# Substitutions in an antibody Fv designed against FlgB

The target is the flagellar basal body rod protein FlgB from the PVC group.

Target sequence: MNETVEILGKLMDATALRQKVLSNNLANANTPGYIRKDVKFSAALAEALDGSVDDIRKVQPEVISDTDAPVDSRGNSVSLQKEMGEIAQNALLYDFAAEMTGQKFNLLRKAVSGTK

Starting Fv, numbered sequentially along each chain: VH: QVQLQESGPGLVKPSETLSLTCTVSGGSIKGKHFLWGWIRQPPGKGLEWIGSIFLSEFIFYNPSLKSRVTISVDTSKNQFSLKMNSMTAADTAVYYCARELLKIIIGTGVIFILVFDYWGQGTLVTVSS VL: QSALTQPPSVSGAPGQRVAISCTGSSAPVGLGAPIHWYQQLPRTAPKLLIYGSNIRPSGVPDRFSGSQSGTSASLVITGLQPEDEADYFCQSLGRGRVGLVFGTGTKVTVL

The two are predicted to dock like this:
Amino acid sequence: MNETVEILGKLMDATALRQKVLSNNLANANTPGYIRKDVKFSAALAEALDGSVDDIRKVQPEVISDTDAPVDSRGNSVSLQKEMGEIAQNALLYDFAAEMTGQKFNLLRKAVSGTK
Amino acid sequence: QVQLQESGPGLVKPSETLSLTCTVSGGSIKGKHFLWGWIRQPPGKGLEWIGSIFLSEFIFYNPSLKSRVTISVDTSKNQFSLKMNSMTAADTAVYYCARELLKIIIGTGVIFILVFDYWGQGTLVTVSS
Amino acid sequence: QSALTQPPSVSGAPGQRVAISCTGSSAPVGLGAPIHWYQQLPRTAPKLLIYGSNIRPSGVPDRFSGSQSGTSASLVITGLQPEDEADYFCQSLGRGRVGLVFGTGTKVTVL
């Protein structure tokens, strides 16, 4: 139980951070020389869903510059279409974690309040 | 290789409860990369997702069916089950159980995937007096 | 409610190319959720054919390919074979938290 809550918390923290980073990319779509940033989701987070609890406490999402992204004539690597797609994908992953977290809190709320 | 097999009655009377069980072999129902789902298909029509269960605990239901559906797991028998209350003729369909792959593809971006990679043979459930 | 629309049928002669569209008009598909494809041979269970918009599982012939752009996805069958005569369904995430939705289905007829 506590392992699952820690995994969901890490996943929600990482996806929330990524949402901020991707939003900042959008805000800089016209900034000359801007290189888009992203959040490195480690393979360890995916493996933590596989059940390694002690690895989850070491998972730290890391903001990185995406130097592999193509740049335009102004040296800017932001693609509005790609950023919007990544924002949508990130939101879906967050919603998955949030739904499970909500089911956990509903269970705890019922146990504390004595309802249901 | 993972195999899924539905079992349960093929005939259900109106207003009664459908109870189906899916037996999983060649793999464990406890895996954390998979959900376990139920899908139905009325004769000659399309597919409708009913619901899925993850980690023997988290249940995701089709909102249009949620009030009538319960999904449960028996890990000791490597089985998961569907109960659907208040059956009507509109619920006549082939019912499938399926393994649902959860995949997070991490590259320059993140792609979240839920997809049914192994299906049972299906069992026809007819709702008739 | 299903938000994934497919043509009811397509047809082609053996060896030809056919394409099946799958169009979503609402989130999350309209915002880039990947489309997956299933083949259903007559009187059999569906089989996963393409996932993640364009990835073929092991054992699926390379004459099947998928692509996705915006709100629309396409399954392409090149070198059409008689055994490809089947129903094809797309699938993606639906409305709400982790809801799943299937497309309306397309019957492929081999002439």

Every structure and outcome here reflects a computed view of the interface, not a laboratory measurement.

## Step 1

Q: Which way does binding move with heavy-chain Thr108→Lys and Phe112→Ile?

A: Predicted binding deteriorates, so the starting design remains the running best. Heavy-chain Lys108 gains a salt bridge to target Asp66. However, heavy-chain Ile112 keeps only target Leu92 and Leu93, losing Phe96 and a backbone hydrogen bond to Gln89. The smaller side chain may cover this hydrophobic patch less well.

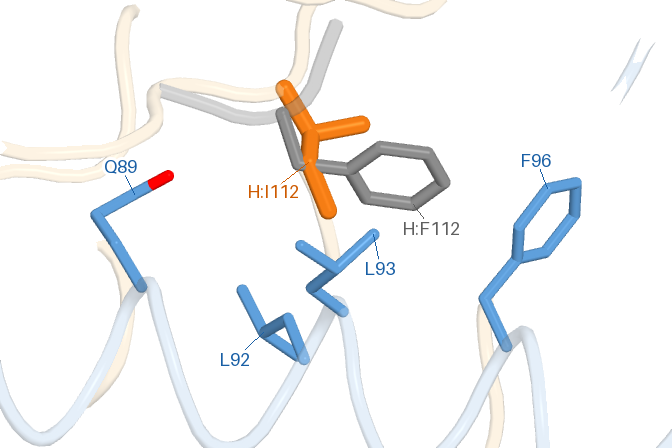
Heavy-chain Phe112→Ile, with the old side chain gray, the new one orange, and target Gln89, Leu92, Leu93 and Phe96 blue. Only one of the repeated predictions is pictured each time, with dashes for its possible hydrogen bonds; only those that persist from model to model count as bonds in the text.

## Step 2

Q: Do heavy-chain Lys32→Leu and Thr108→Ser leave binding unchanged?

A: Yes, predicted binding is about the same, and neither is kept. In CDR-H1, position 32 trades target Leu49 and Asp50 for Ile7, while heavy-chain His33 loses its hydrogen bond to Asp50. Heavy-chain position 108 makes no consistent contact either way.

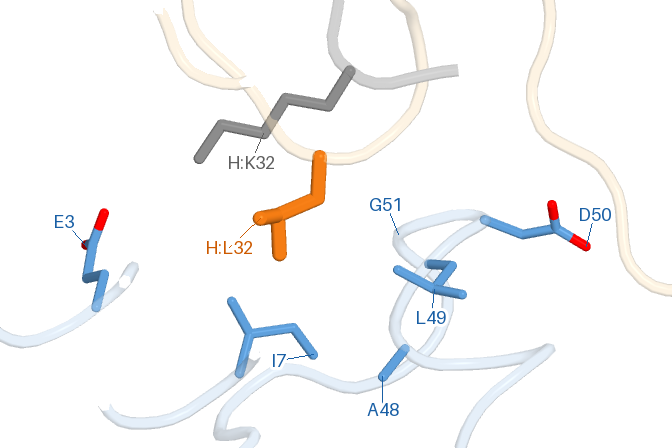
Heavy-chain Lys32→Leu with target Ile7, Leu49 and Asp50.

## Step 3

Q: What do heavy-chain Ile106→Phe and light-chain Pro34→Ile mean for target engagement?

A: Stronger engagement is predicted, and both enter the running best. In CDR-H3, Phe106 retains target Phe41 and adds Ala46. Light-chain Ile34 rests against target Gln89, which proline only grazed, and light-chain Leu31 gains contact with target Met84 and a backbone hydrogen bond to Gly85. Either larger side chain may fill spare room.

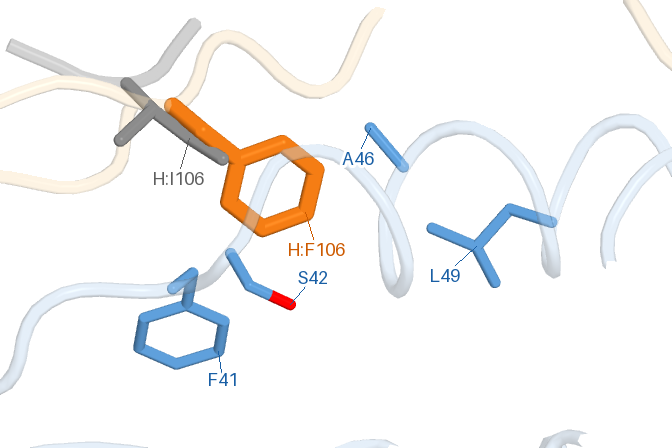
Heavy-chain Ile106→Phe with target Phe41 and Ala46.

## Step 4

Q: In which direction do heavy-chain Phe112→Thr and light-chain Arg95→Tyr shift binding?

A: Downward in the prediction, so both are dropped. Heavy-chain Thr112 gives up the ring's packing against target Leu92, Leu93 and Phe96. Light-chain Tyr95, being neutral, loses arginine's salt bridge to target Asp95. Either loss could explain the decline.

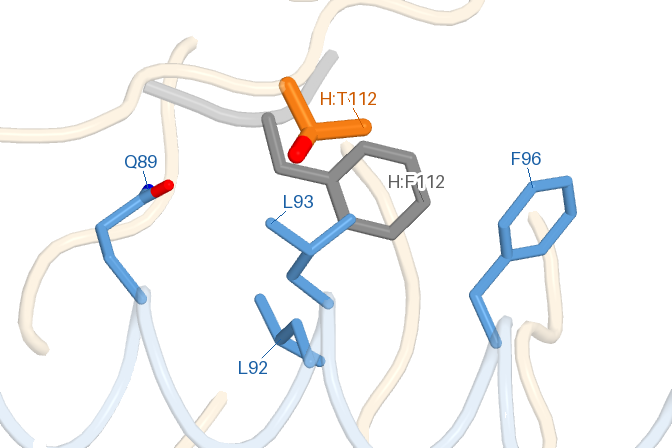
Heavy-chain Phe112→Thr with target Gln89, Leu92, Leu93 and Phe96.

## Step 5

Q: Is binding unchanged by light-chain Ile34→Pro and Leu93→Phe?

A: Yes, roughly, as modelled, and the running best stands. Light-chain Phe93 meets target Leu92 as leucine did, while the restored proline loosens contact with target Gln89. This hints that heavy-chain Phe106 matters more in step 3, although the second substitution here could mask a loss.

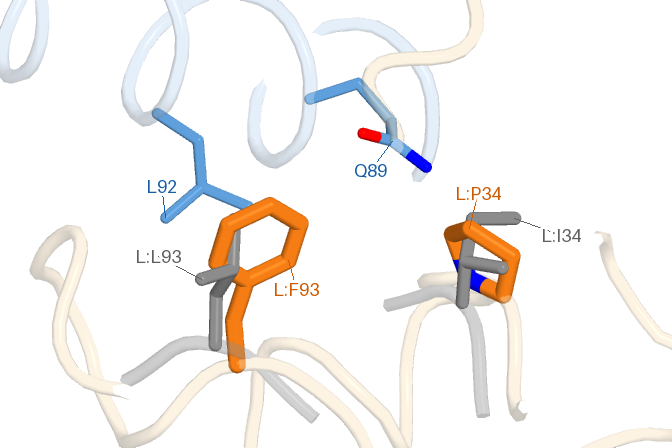
Light-chain Leu93→Phe and Ile34→Pro with target Gln89 and Leu92.

## Step 6

Q: How does engagement respond to heavy-chain Phe60→Val and light-chain Pro28→Gln?

A: It is expected to weaken, and neither is kept. In CDR-H2, Phe60 spans target Phe96, Glu99 and Met100, whereas valine only brushes Met100. Light-chain position 28 has no lasting contact before or after, making the missing ring the likelier cause.

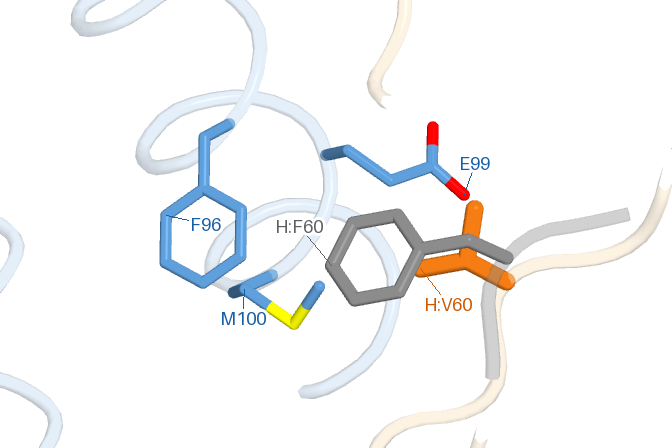
Heavy-chain Phe60→Val with target Phe96, Glu99 and Met100.

## Step 7

Q: Which way does binding move with heavy-chain Gly109→Thr and light-chain Leu31→Pro?

A: No clear shift is predicted, so the running best stays. Heavy-chain position 109 still only skims target Arg18 and Glu86. Light-chain Pro31 exchanges target Met84 and the Gly85 hydrogen bond for contact with Gln81, suggesting an adaptable edge of the interface.

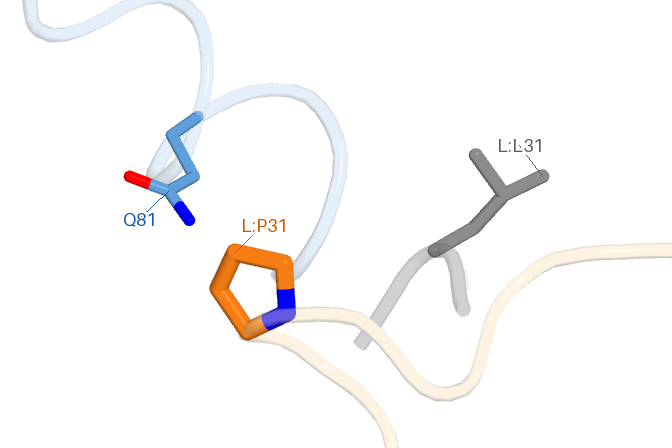
Light-chain Leu31→Pro with target Gln81, the old binder overlaid on the new pose.

## Step 8

Q: Do heavy-chain Phe60→Met and Val110→Ile leave binding unchanged?

A: No, predicted binding goes down, and both are dropped. Heavy-chain Ile110 trades target Phe41 for Arg18 and Leu93. Heavy-chain Met60 loses target Phe96 and Met100 and scarcely reaches Glu99. As in step 6, a nonaromatic side chain may replace the broad ring poorly, though neither substitution is isolated.

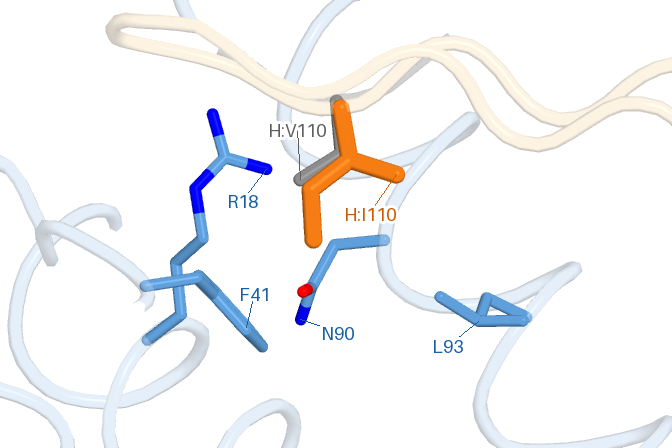
Heavy-chain Val110→Ile with target Arg18, Phe41 and Leu93.

## Step 9

Q: What do light-chain Gly32→Asn and Arg97→Asn mean for engagement?

A: Little change is predicted, and neither is kept. Light-chain Asn32 lies against target Gly85, replacing glycine's backbone hydrogen bond to Gln89. Light-chain Asn97 loses the salt bridge to target Glu99. A backbone hydrogen bond gained between heavy-chain Val110 and target Glu86 may partly compensate.

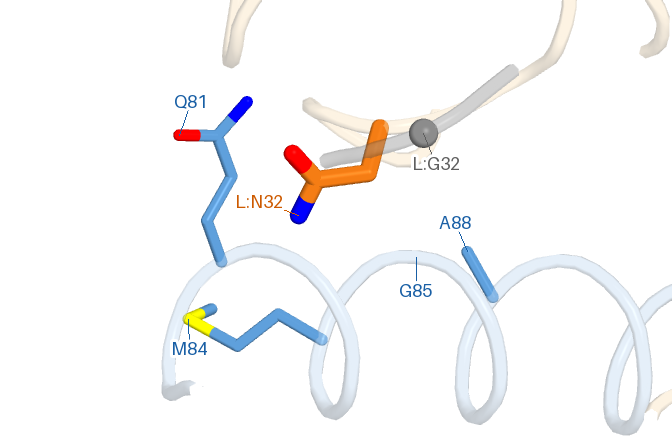
Light-chain Gly32→Asn with target Gln81, Met84, Gly85 and Ala88.

## Step 10

Q: In which direction do heavy-chain Lys32→Ser and light-chain Arg97→His shift binding?

A: Modelled binding stays about level, and the running best stands. The serine loses contact with target Asp50, and the histidine loses the salt bridge to target Glu99. These polar contacts may contribute little, perhaps because water competes for them.

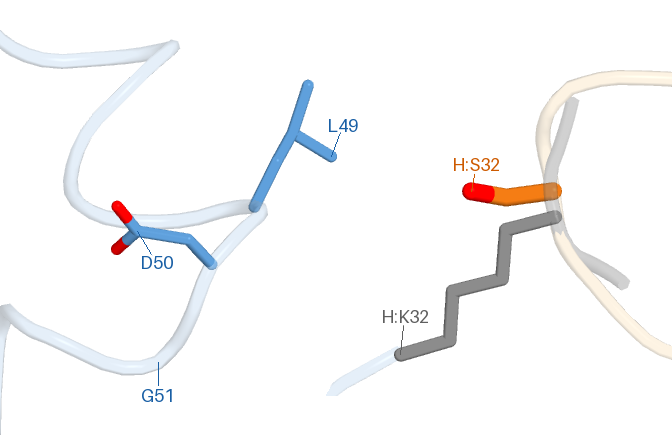
Heavy-chain Lys32→Ser with target Leu49, Asp50 and Gly51.

## Step 11

Q: Is binding unchanged by heavy-chain Leu102→Val and light-chain Leu31→Val?

A: Yes, computed binding is similar, and neither is kept. Heavy-chain Val102 still reaches target Phe96. Light-chain Val31 retains target Met84 and adds Gln81, though the Gly85 hydrogen bond goes. Shorter hydrophobic side chains seem sufficient at both sites.

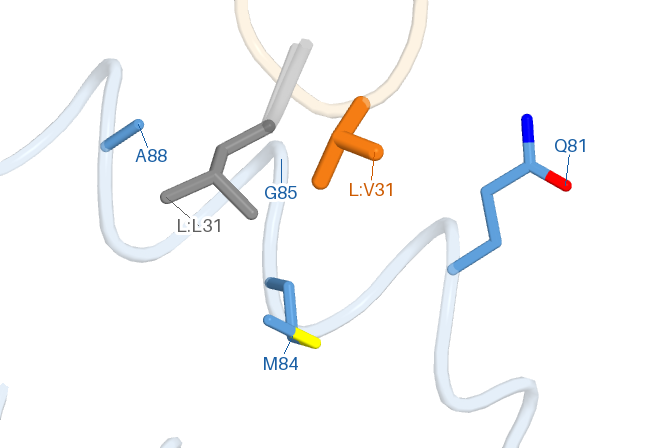
Light-chain Leu31→Val with target Gln81, Met84 and Gly85.

## Step 12

Q: How does engagement respond to heavy-chain Ile59→Thr and light-chain Gly94→Thr?

A: It is predicted to strengthen, and both join the running best. Their own contacts do not explain why: heavy-chain position 59 keeps its backbone hydrogen bond to target Gln103, and light-chain position 94 still only grazes target Leu92. The effect may be indirect, since heavy-chain Ile104 now meets target Leu49, while light-chain Arg95 and Gly96 gain packing and a backbone hydrogen bond, respectively, with target Asp95.

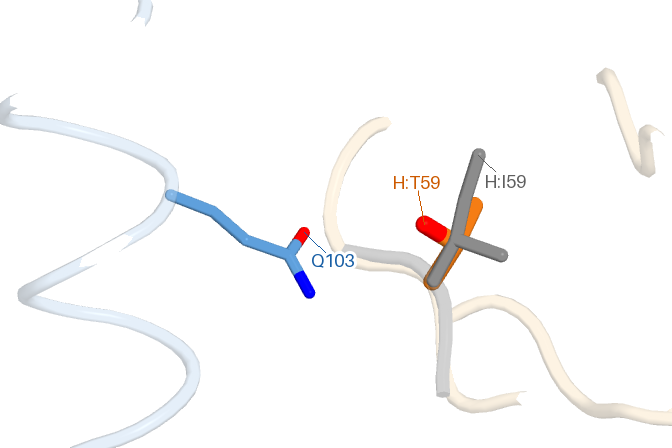
Heavy-chain Ile59→Thr with target Gln103.

## Step 13

Q: Which way does binding move with heavy-chain Phe58→Asn and light-chain Arg95→Glu?

A: Predicted binding deteriorates sharply, and both are dropped. The Fv adopts a different pose. Heavy-chain Asn58 hydrogen-bonds to the target backbone at Met100 and Thr101, replacing the ring's packing against Thr4, Met100, Gln103 and Lys104. Light-chain Glu95 loses target Ala91, Leu92 and Asp95, whose negative charge plausibly repels it. Both substitutions may contribute.

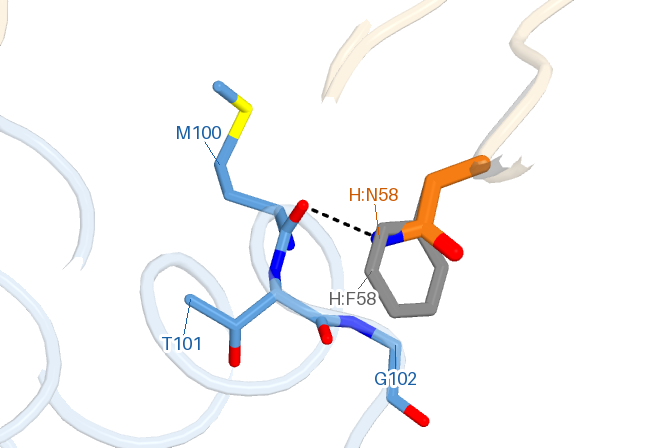
Heavy-chain Phe58→Asn with target Met100, Thr101 and Gly102, the old binder overlaid on the new pose.

## Step 14

Q: Do heavy-chain Phe112→Val and light-chain Arg95→His leave binding unchanged?

A: No, modelled binding goes down, and the running best stays. Heavy-chain Val112 holds target Gln89 and Leu93 but loses Leu92 and Phe96. Light-chain His95, shorter and mostly uncharged, forfeits the salt bridge to target Asp95. As in step 4, the two effects cannot be separated.

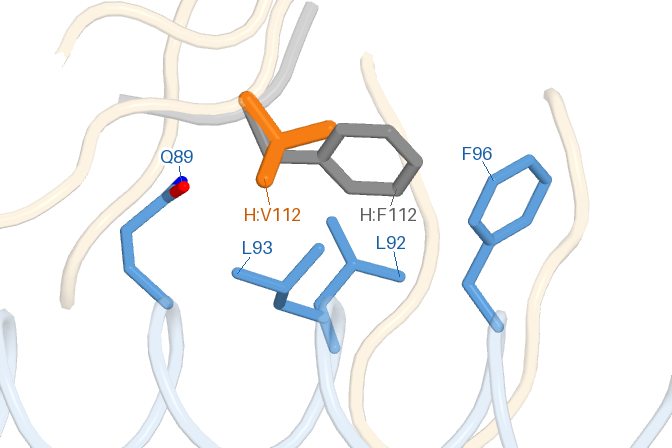
Heavy-chain Phe112→Val with target Gln89, Leu92, Leu93 and Phe96.

## Step 15

Q: What do heavy-chain Val110→Leu and light-chain Arg97→Pro mean for engagement?

A: Stronger engagement is expected, and both are carried forward. Heavy-chain Leu110 leaves target Phe41 for Gln89, Asn90 and Leu93, with a backbone hydrogen bond to Glu86. Heavy-chain Phe106 loses target Ala46 but gains Ala14, Arg18 and Lys40. Light-chain Pro97 gives up target Glu99. Leucine's reach may seat CDR-H3 better, or proline may stiffen CDR-L3.

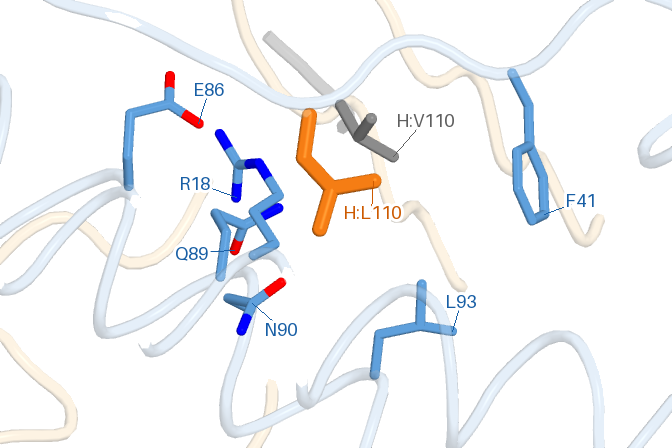
Heavy-chain Val110→Leu with target Phe41, Glu86, Gln89, Asn90 and Leu93.

## Step 16

Q: In which direction do heavy-chain Lys32→Ser and light-chain Leu31→Gly shift binding?

A: No clear change is predicted, and neither is kept. Heavy-chain Ser32 retains target Leu49 and Asp50 and hydrogen-bonds to the backbone of Ala46 and Asp50. Light-chain Gly31 replaces glancing contacts with a backbone hydrogen bond to target Gly85. Both positions again appear tolerant.

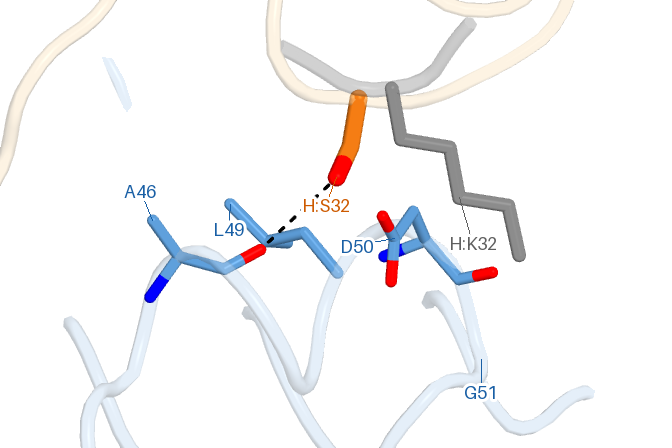
Heavy-chain Lys32→Ser with target Ala46, Leu49 and Asp50.

## The overall best

The best design comes from step 15 and is predicted to bind far better than the start, with a confidently modelled interface. It carries heavy-chain Ile59→Thr, Ile106→Phe and Val110→Leu, plus light-chain Pro34→Ile, Gly94→Thr and Arg97→Pro.

Final Fv: VH: QVQLQESGPGLVKPSETLSLTCTVSGGSIKGKHFLWGWIRQPPGKGLEWIGSIFLSEFTFYNPSLKSRVTISVDTSKNQFSLKMNSMTAADTAVYYCARELLKIIFGTGLIFILVFDYWGQGTLVTVSS VL: QSALTQPPSVSGAPGQRVAISCTGSSAPVGLGAIIHWYQQLPRTAPKLLIYGSNIRPSGVPDRFSGSQSGTSASLVITGLQPEDEADYFCQSLTRGPVGLVFGTGTKVTVL

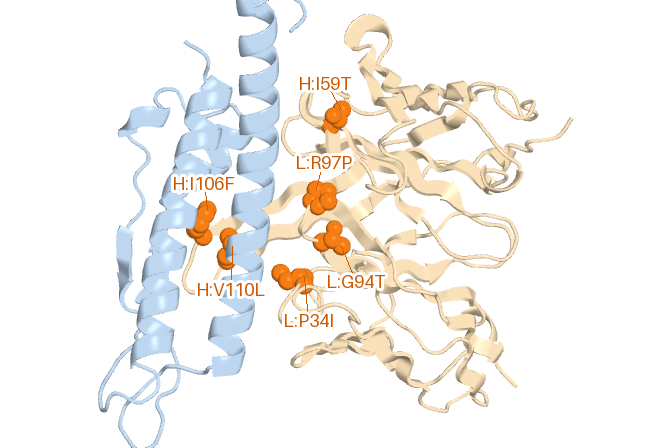
The final complex, with the target pale blue, the binder pale orange, and side chains that differ from the start as orange spheres.

## What FlgB wants from a binder

The predictions favor broad hydrophobic coverage of the target helix bearing Leu92, Leu93, Phe96 and Met100, supplied by aromatic rings at heavy-chain positions 58, 60 and 112. They also favor a long, positive side chain at light-chain position 95, opposite target Asp95. Heavy-chain Phe106 near target Phe41 and heavy-chain Leu110 near target Leu93 accompany gains, as do threonines at heavy-chain position 59 and light-chain position 94. Because substitutions come in pairs, individual roles remain inferences.

Heavy-chain position 32 and light-chain positions 31 and 97 accept varied side chains. The predictions disfavor replacing the three helix-facing rings with smaller, nonaromatic groups, or removing or reversing the charge of light-chain Arg95, even when new polar contacts appear in exchange.